Biochemist: The target is a DUF1579 domain-containing protein from a Candidatus Bathyarchaeota archaeon.

Target sequence: MQLIVEPSLLDKMVGRWVLRGTIARKAVVHDVNSDWVLGRHYVRIHEVSREKGTDGQSEYESMVFVARNDKGEYSCVWLDVFGGLSVLSIGAASQTGTELPFSFRNERGEVDLRNVFAYNPKDDSWEWRIDNIQNGLDKEFARVRLTRRETTESD

Starting nanobody: QVQLQESGGGLVQAGGSLRLSCAASGRGFNRLDIGWFRQAPGKEREFVATIKALRGRTYYTDSVKGRFTISRDNAKNTVYLQMNSLKPDDTAVYYCAAQYGFTDVYGSEEDYDYWGQGTQVTVSS

The two are predicted to dock like this:
């Protein structure tokens, strides 16, 4: 008897990607490398801007660690070059279709930021949508698309 | 959403000092570049100084170099502009402005997404 396991959304995230779109109304191009790490308990999403400052260092870098618990709940921790790790850096999501809509909470426990990782199975791509939430209103912060960067894709 | 509030403006004699404060509310102050712009009567708003979120680099317009110092206190979500050796030409409404620190640009007002209401600085001779 053989178990056939369909790839999870985390399995779909693994790989090398180019991220393109807008963040804070500015056009960006970032490289994204995602891998299973720590005994396949987490996917680490490593994002590095192609944009460089005058000192030659990237203008943005982040690492996001994502895990799914035994109850099927997703959590992530968002780490970036601006620092400031706290409970505010923890996101939570329940899978909806092919999307992981992570919610982040402020000091009052209110959701004030949402980051949706939306997978498109038709072309094996992702859209990431980030919105600030104020007084129940979503305000667009980022809209970016990830496409695979593997060398075999250029053929 | 970022909200900014300036304080510390007022009337001062030439050669004096003032410290302006820009308090930010909302998520992610540590990810914000904060800049000061000023507008004198009948003139275009001009760049004064900025402090970047990334690595805390500071930039100043030439006319204030050596006299103004910009600094930030992430624990208080506040940016300060210390203005020394003030001149009558420094008279203006001073505006605090913010942008997310994903780029190396700093001196153009159209790059800043969030603005305070302004605080008046008047330097008498």
């Amino acid at each position: 008897m053989q178990l056939i396991v369909e790839p999870s959304l985390l399995d779909k995230m693994v790989g090398r990607w180019v991220l393109r779109g807008t963040i804070a109304r500015k056009a960006v191009v970032h490289d994204v490398n995602s891998d299973w790490v720590l005994g396949r308990h987490y996917v680490r999403i490593h994002e590095v801007s192609r944009e460089k400052g005058t000192d030659g260092q990237s203008e943005y870098e982040s690492m996001v660690f994502v895990a799914r618990n035994d109850k099927g709940e997703y959590s992530c921790v968002w780490l970036d070059v601006f620092g400031g790790l706290s409970v505010l850096s923890i996101g939570a999501a329940s899978q909806t279709g092919t999307e992981l809509p992570f919610s982040f909470r402020n000091e009052r426990g209110e959701v004030d930021l949402r980051n949706v990782f939306a997978y498109n199975p038709k072309d094996d791509s992702w859209e990431w949508r980030i919105d600030n939430i104020q007084n129940g209103l979503d305000k667009e912060f980022a809209r970016v698309r990830l496409t695979r960067r593997e060398t075999t894709e250029s053929d | 959403q970022v909200q900014l509030q300036e304080s510390g403006g007022g009337l001062v004699q030439a050669g004096g000092s003032l410290r302006l404060s820009c308090a930010a509310s909302g998520r992610g102050f540590n990810r914000l570049d904060i800049g000061w712009f000023r507008q004198a009567p009948g003139k275009e708003r001009e760049f004064v100084a900025t402090i970047k979120a990334l690595r805390g680099r500071t930039y100043y317009t030439d006319s204030v170099k050596g006299r103004f110092t910009i600094s930030r206190d992430n624990a208080k979500n506040t940016v300060y502009l210390q203005m020394n050796s003030l001149k009558p030409d420094d008279t203006a409404v001073y505006y605090c402005a913010a942008q997310y620190g994903f780029t190396d640009v700093y001196g153009s007002e159209e790059d800043y997404d969030y603005w305070g209401q302004g605080t008046q600085v008047t330097v008498s001779s």

Structural biologist: Every structure and outcome here is computed, and none rests on a binding measurement.

Biochemist: Numbering each chain sequentially, the first trial puts N30L/Y100W into the binder. What happens?

Structural biologist: Predicted affinity rises, making this the reference that new swaps build on. Binder W100 keeps tyrosine's contacts with target A24 and F141, while L30 gives up hydrogen bonds to the target's F82 and G83 backbone. Binder E110 gains a backbone hydrogen bond to target R25. The larger ring may cover nonpolar surface better, but neither swap is tested alone.

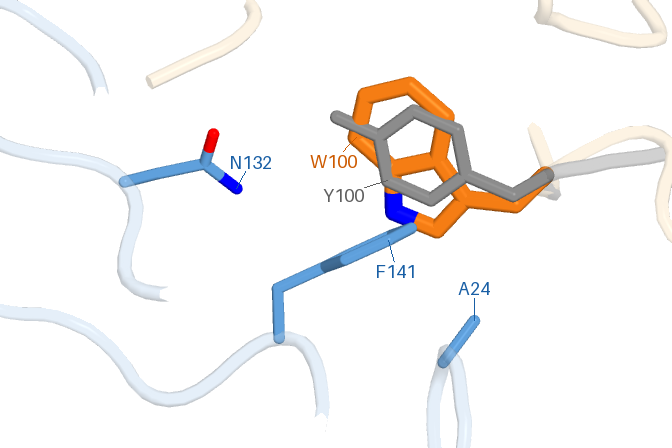
Y100W beside target A24, N132 and F141, with the old side chain gray, the new one orange and target residues blue. Each close-up shows one of several predicted models, with close polar atoms joined by dashes; only those that persist from model to model count as bonds in the text.

Biochemist: How about L30H/F102Y?

Structural biologist: Predicted affinity falls, so the reference stays. Binder H30 hydrogen-bonds to the target's G83 backbone, but Y102 retains only target I23 and Y60, losing A24, F82 and F141. A hydroxyl may be unwelcome in that largely hydrophobic patch.

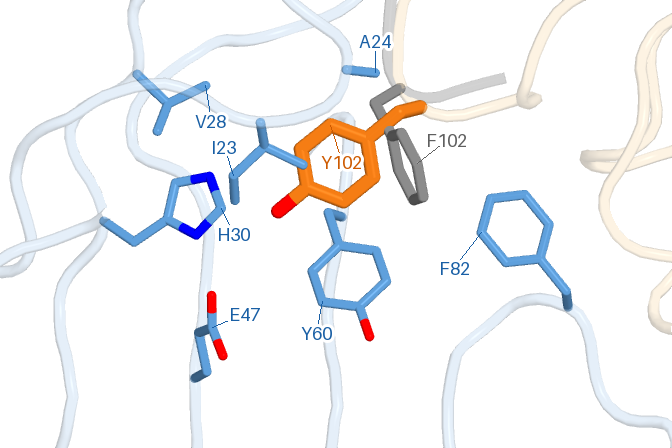
F102Y among target I23, A24, Y60 and F82.

Biochemist: And A53W/L54W?

Structural biologist: Predicted affinity falls sharply, and both are dropped. Binder A53 and L54 rest against target F82, with L54 also reaching E59 and V81. Two tryptophans could crowd this spot, though the new complex is too uncertain to read contacts from.

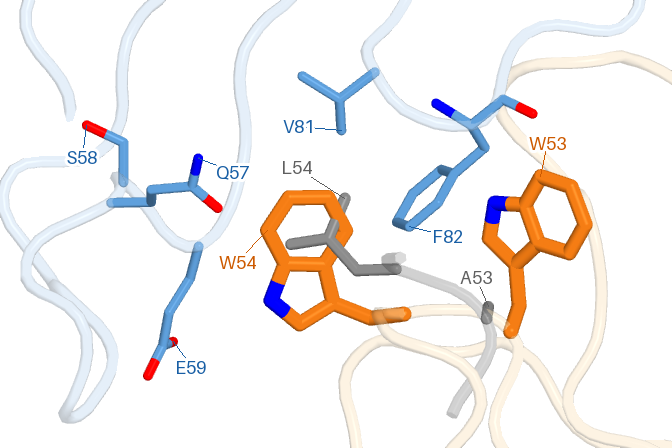
A53W/L54W with target E59, V81 and F82.

Biochemist: What does L54I/G101Y do?

Structural biologist: It lowers predicted affinity. Binder I54 keeps only target E59. Y101 lies against target E59, Y60 and F82, where glycine made little contact, and binder F102 loses Y60 and F82. The new ring seems to compete with its neighbour.

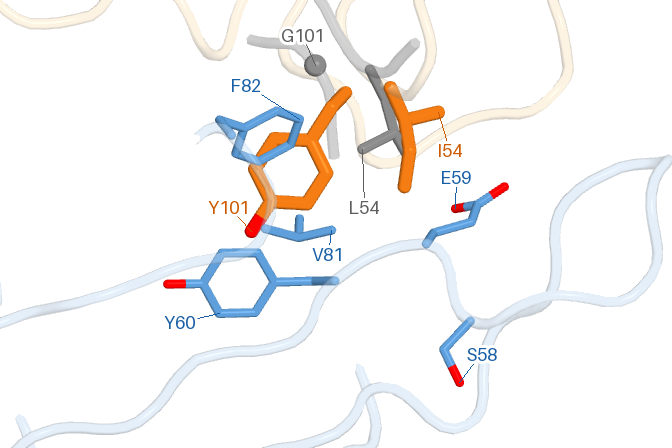
L54I/G101Y near target E59, Y60, V81 and F82.

Biochemist: What comes of W100F/F102Y?

Structural biologist: Predicted affinity falls below the reference. Both binder rings lose target A24, and Y102 again lacks target F82. Binder E110 and D111 also lose their links to target R25 and K26, so even conservative aromatic swaps appear to disturb the wider loop.

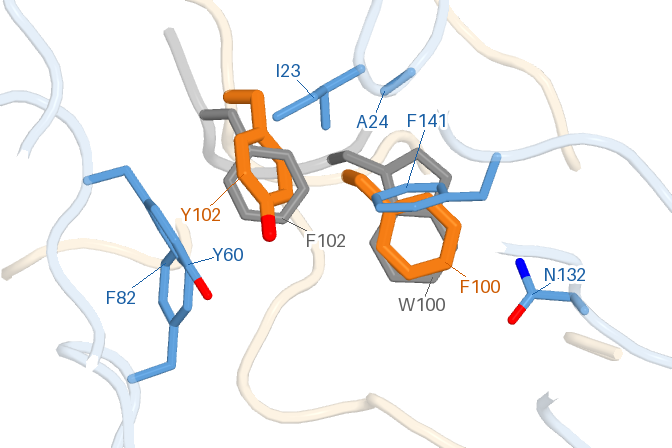
W100F/F102Y with target I23, A24, Y60, F82 and F141.

Biochemist: And R27S/F102G?

Structural biologist: There is a large fall in predicted affinity, and the binder sits differently. Its residue 27 trades a salt bridge with target D112 for contact with target T54. G102 offers only a backbone hydrogen bond to target F82. Losing the ring plausibly removes an anchor, though the swaps come together.

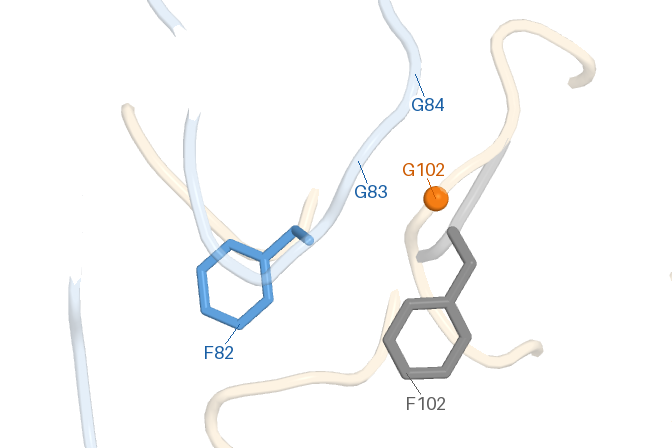
F102G near target F82, G83 and G84, with the old binder laid onto the new pose.

Biochemist: How does L30I/L54M fare?

Structural biologist: Predicted affinity falls. Binder I30 rests on target F82, which leucine only grazed, and M54 keeps target E59, V81 and F82. These contacts don't explain the decline.

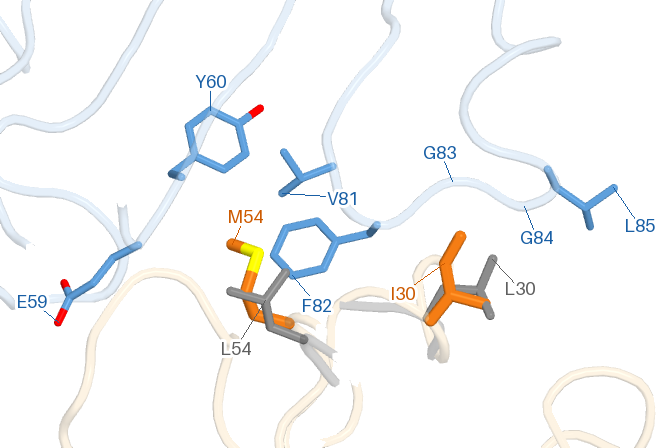
L30I/L54M beside target E59, V81, F82 and G83.

Biochemist: What about G101R/T103R?

Structural biologist: The pair lowers predicted affinity. Binder R101 gains a salt bridge with target E59, but R103 only brushes target K26, where threonine sat snugly. Binder F102 loses target F82, and binder D111 loses its bridge to K26. The new charge pair apparently cannot repay those losses.

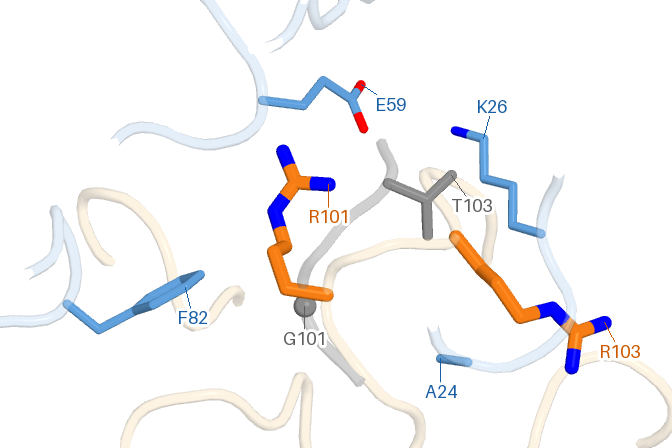
G101R/T103R with target A24, K26, E59 and F82.

Biochemist: And F102W/T103H?

Structural biologist: Predicted affinity rises, and both swaps join the reference. Binder W102 lets go of target A24 but holds I23, Y60, F82 and F141. H103 keeps threonine's contact with target K26 and adds a hydrogen bond to the target's I23 backbone. Binder D104 and V105 gain contacts with target T54 and K26, respectively. A broad ring beside a polar one may suit this patch and its edge, but their shares cannot be separated.

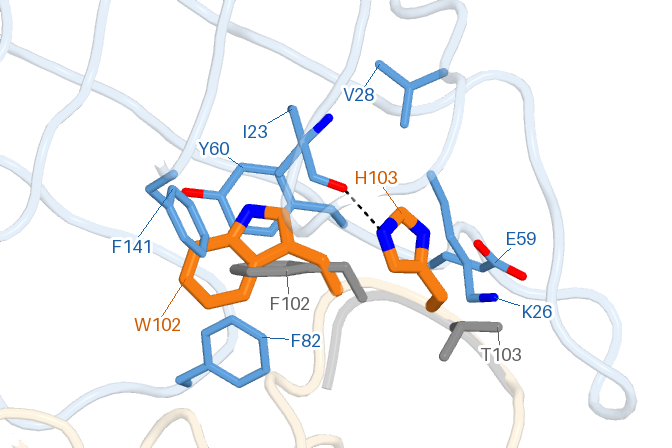
F102W/T103H among target I23, K26, Y60, F82 and F141.

Biochemist: What follows from L30I/R31S?

Structural biologist: A steep fall in predicted affinity. In the reference, binder R31 forms a salt bridge with target D80, leans on F82 and hydrogen-bonds to the G83 backbone. S31 instead lies by target A24 and R25, while I30 finds no consistent partner. Serine probably lacks the reach and charge for arginine's job.

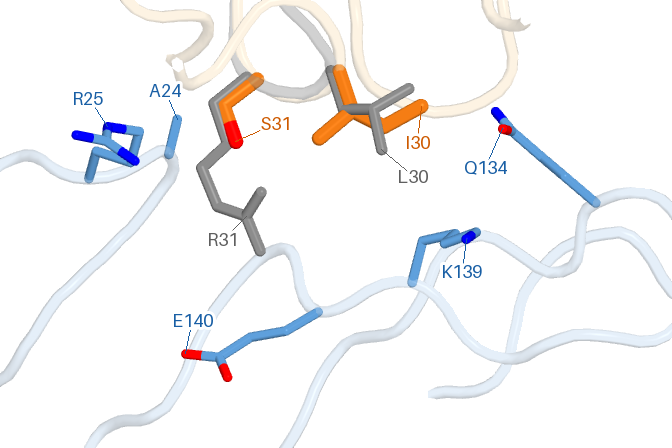
L30I/R31S near target A24 and R25, with the old binder laid onto the new pose.

Biochemist: How about L30N/G101L?

Structural biologist: Predicted affinity falls a long way. Binder N30 recovers its hydrogen bonds to the target's F82 and G83 backbone, but L101 merely skims target K26. Binder W100, H103 and D104 lose links to target A24, I23 and E59, respectively. Every replacement of G101 has been in a losing pair, suggesting the loop needs glycine's small size or flexibility.

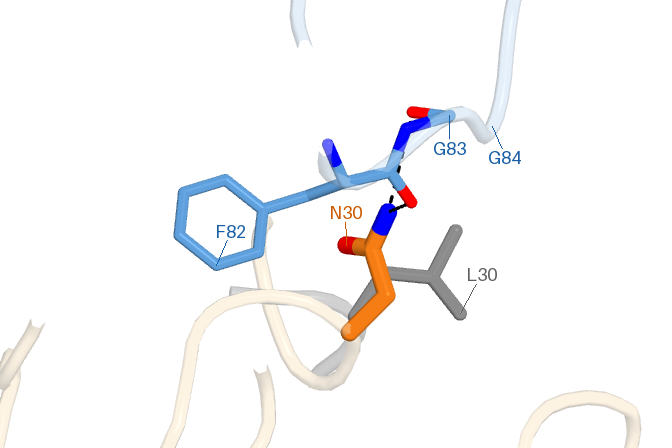
L30N beside target F82, G83 and G84.

Biochemist: And L30T/R31I?

Structural biologist: Predicted affinity falls heavily, leaving the reference unchanged. No reliable placement emerges, so the new contacts are unknown. Isoleucine cannot reproduce binder R31's salt bridge to target D80, which may contribute.

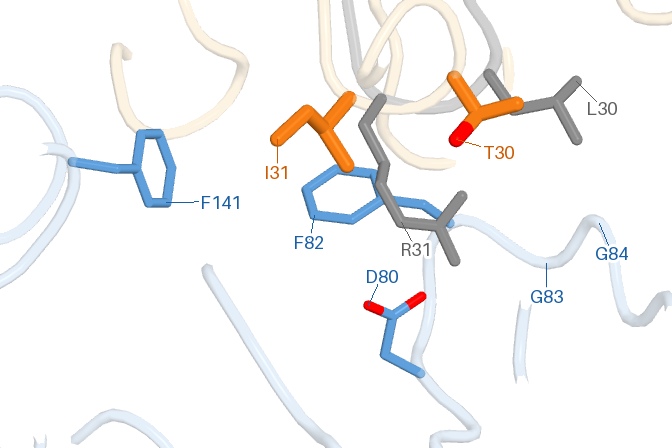
L30T/R31I with target D80, F82 and G83.

Biochemist: What does R27S/D113E give?

Structural biologist: A rise in predicted affinity, and a new reference. Binder S27 hydrogen-bonds to target D112, replacing arginine's salt bridge and giving up its bonds to the target's L88 and R105 backbone. Binder E113 still touches target R25, but the salt bridge moves to target K139. Binder Q1 and V2 gain backbone hydrogen bonds along target D112, I133 and Q134, perhaps because serine lets the N-terminus settle closer. Since R27S is tolerated here, F102G looks the likelier culprit in their earlier pairing.

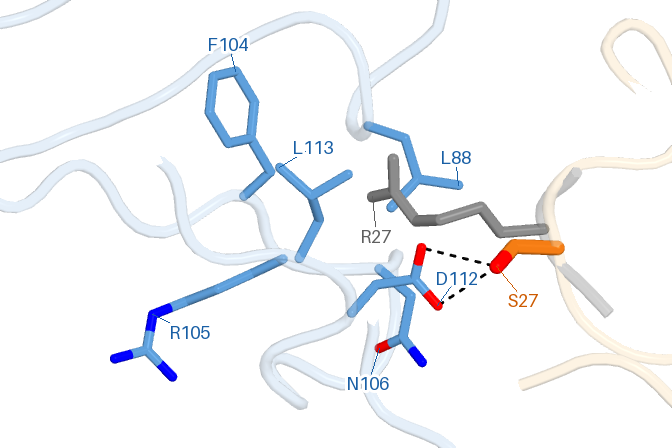
R27S near target L88, R105 and D112.

Biochemist: And L30W/E113L?

Structural biologist: Predicted affinity falls sharply. Binder W30 covers target G83 and G84 more fully than leucine, but binder L113 loses the bridge to target K139 and meets N132 and Q134 instead. Binder Q1, V2 and S27 lose hydrogen bonds too. The acid may help hold that side of the interface in place.

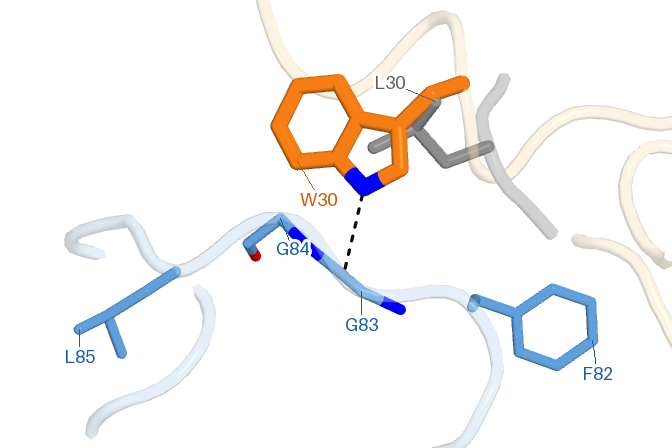
L30W beside target F82, G83, G84 and L85.

Biochemist: How does L54V/D111W compare?

Structural biologist: Its predicted affinity falls. Binder V54 touches target V81 and F82, where leucine in this reference touches only V81. W111 lies against target R25 and K26 but forfeits the K26 salt bridge, and binder Q1 loses its hold on target D112, I133 and Q134. Extra packing seems a poor trade for those links.

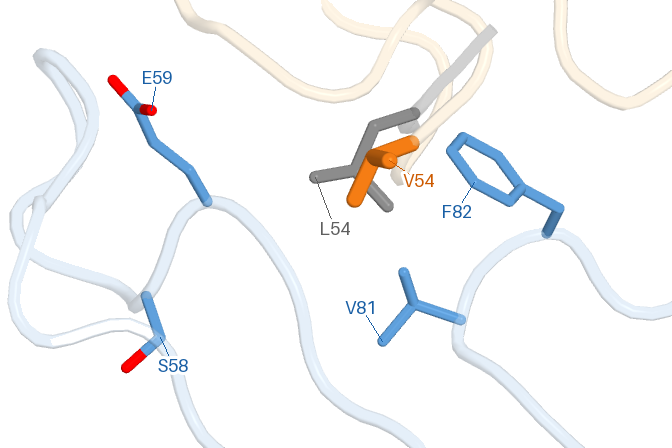
L54V with target S58, E59, V81 and F82.

Biochemist: What about R57S/D104M?

Structural biologist: Predicted affinity falls steeply. Binder R57 and D104 both hydrogen-bond to target T54, whereas S57 has no lasting contact and M104 just rests against target E59. Removing the acid near E59 might look helpful, but the lost hydrogen bonds probably outweigh any relief from repulsion.

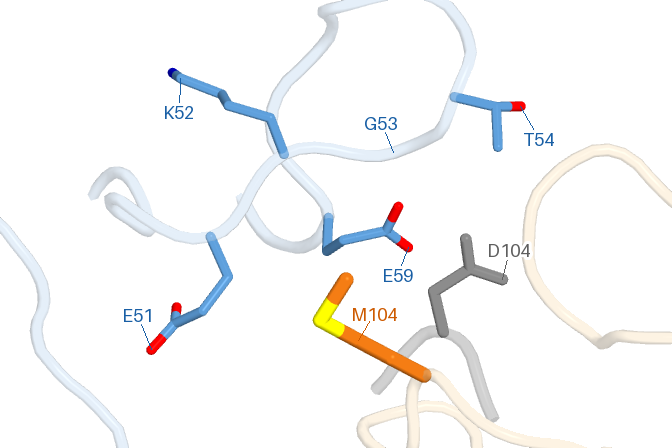
D104M near target G53, T54 and E59.

Biochemist: Which design comes out best, and what does this target want?

Structural biologist: The best carries R27S/N30L/Y100W/F102W/T103H/D113E, with predicted affinity far above the start.

Final nanobody: QVQLQESGGGLVQAGGSLRLSCAASGSGFLRLDIGWFRQAPGKEREFVATIKALRGRTYYTDSVKGRFTISRDNAKNTVYLQMNSLKPDDTAVYYCAAQWGWHDVYGSEEDYEYWGQGTQVTVSS

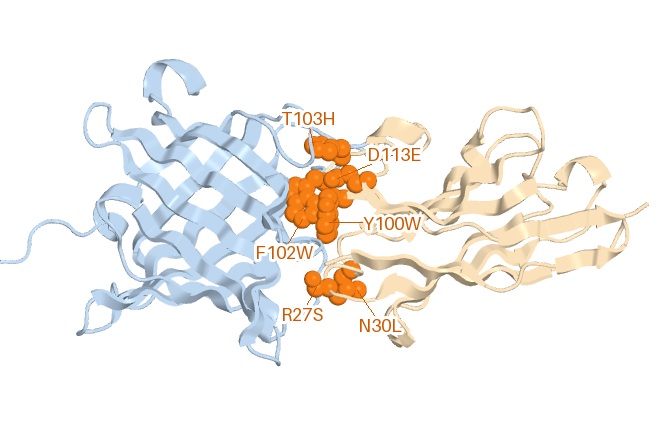
The whole final complex, with the target pale blue, the binder pale orange and side chains that differ from the start as orange spheres.

The predictions favor an aromatic core in the binder's CDR3: W100 against target A24 and F141, and W102 against target I23, Y60, F82 and F141. They favor glycine between these rings, followed by H103 bonding to the target's I23 backbone.

Around that core, they favor matched charges: binder R31 with target D80, binder D111 with target K26, and binder E113 with target K139. Hydrogen bonds complete the rim, from binder R57 and D104 to target T54, and from binder S27 and the N-terminus to the target strands carrying D112 and Q134.

They disfavor tyrosine or glycine at binder position 102, bulk at 101, paired tryptophans at 53 and 54, and hydrophobic replacements for the rim's charged residues. No pair that replaces binder L30 or L54 improves on its reference. Because all swaps come in pairs, these preferences for single positions remain inferences.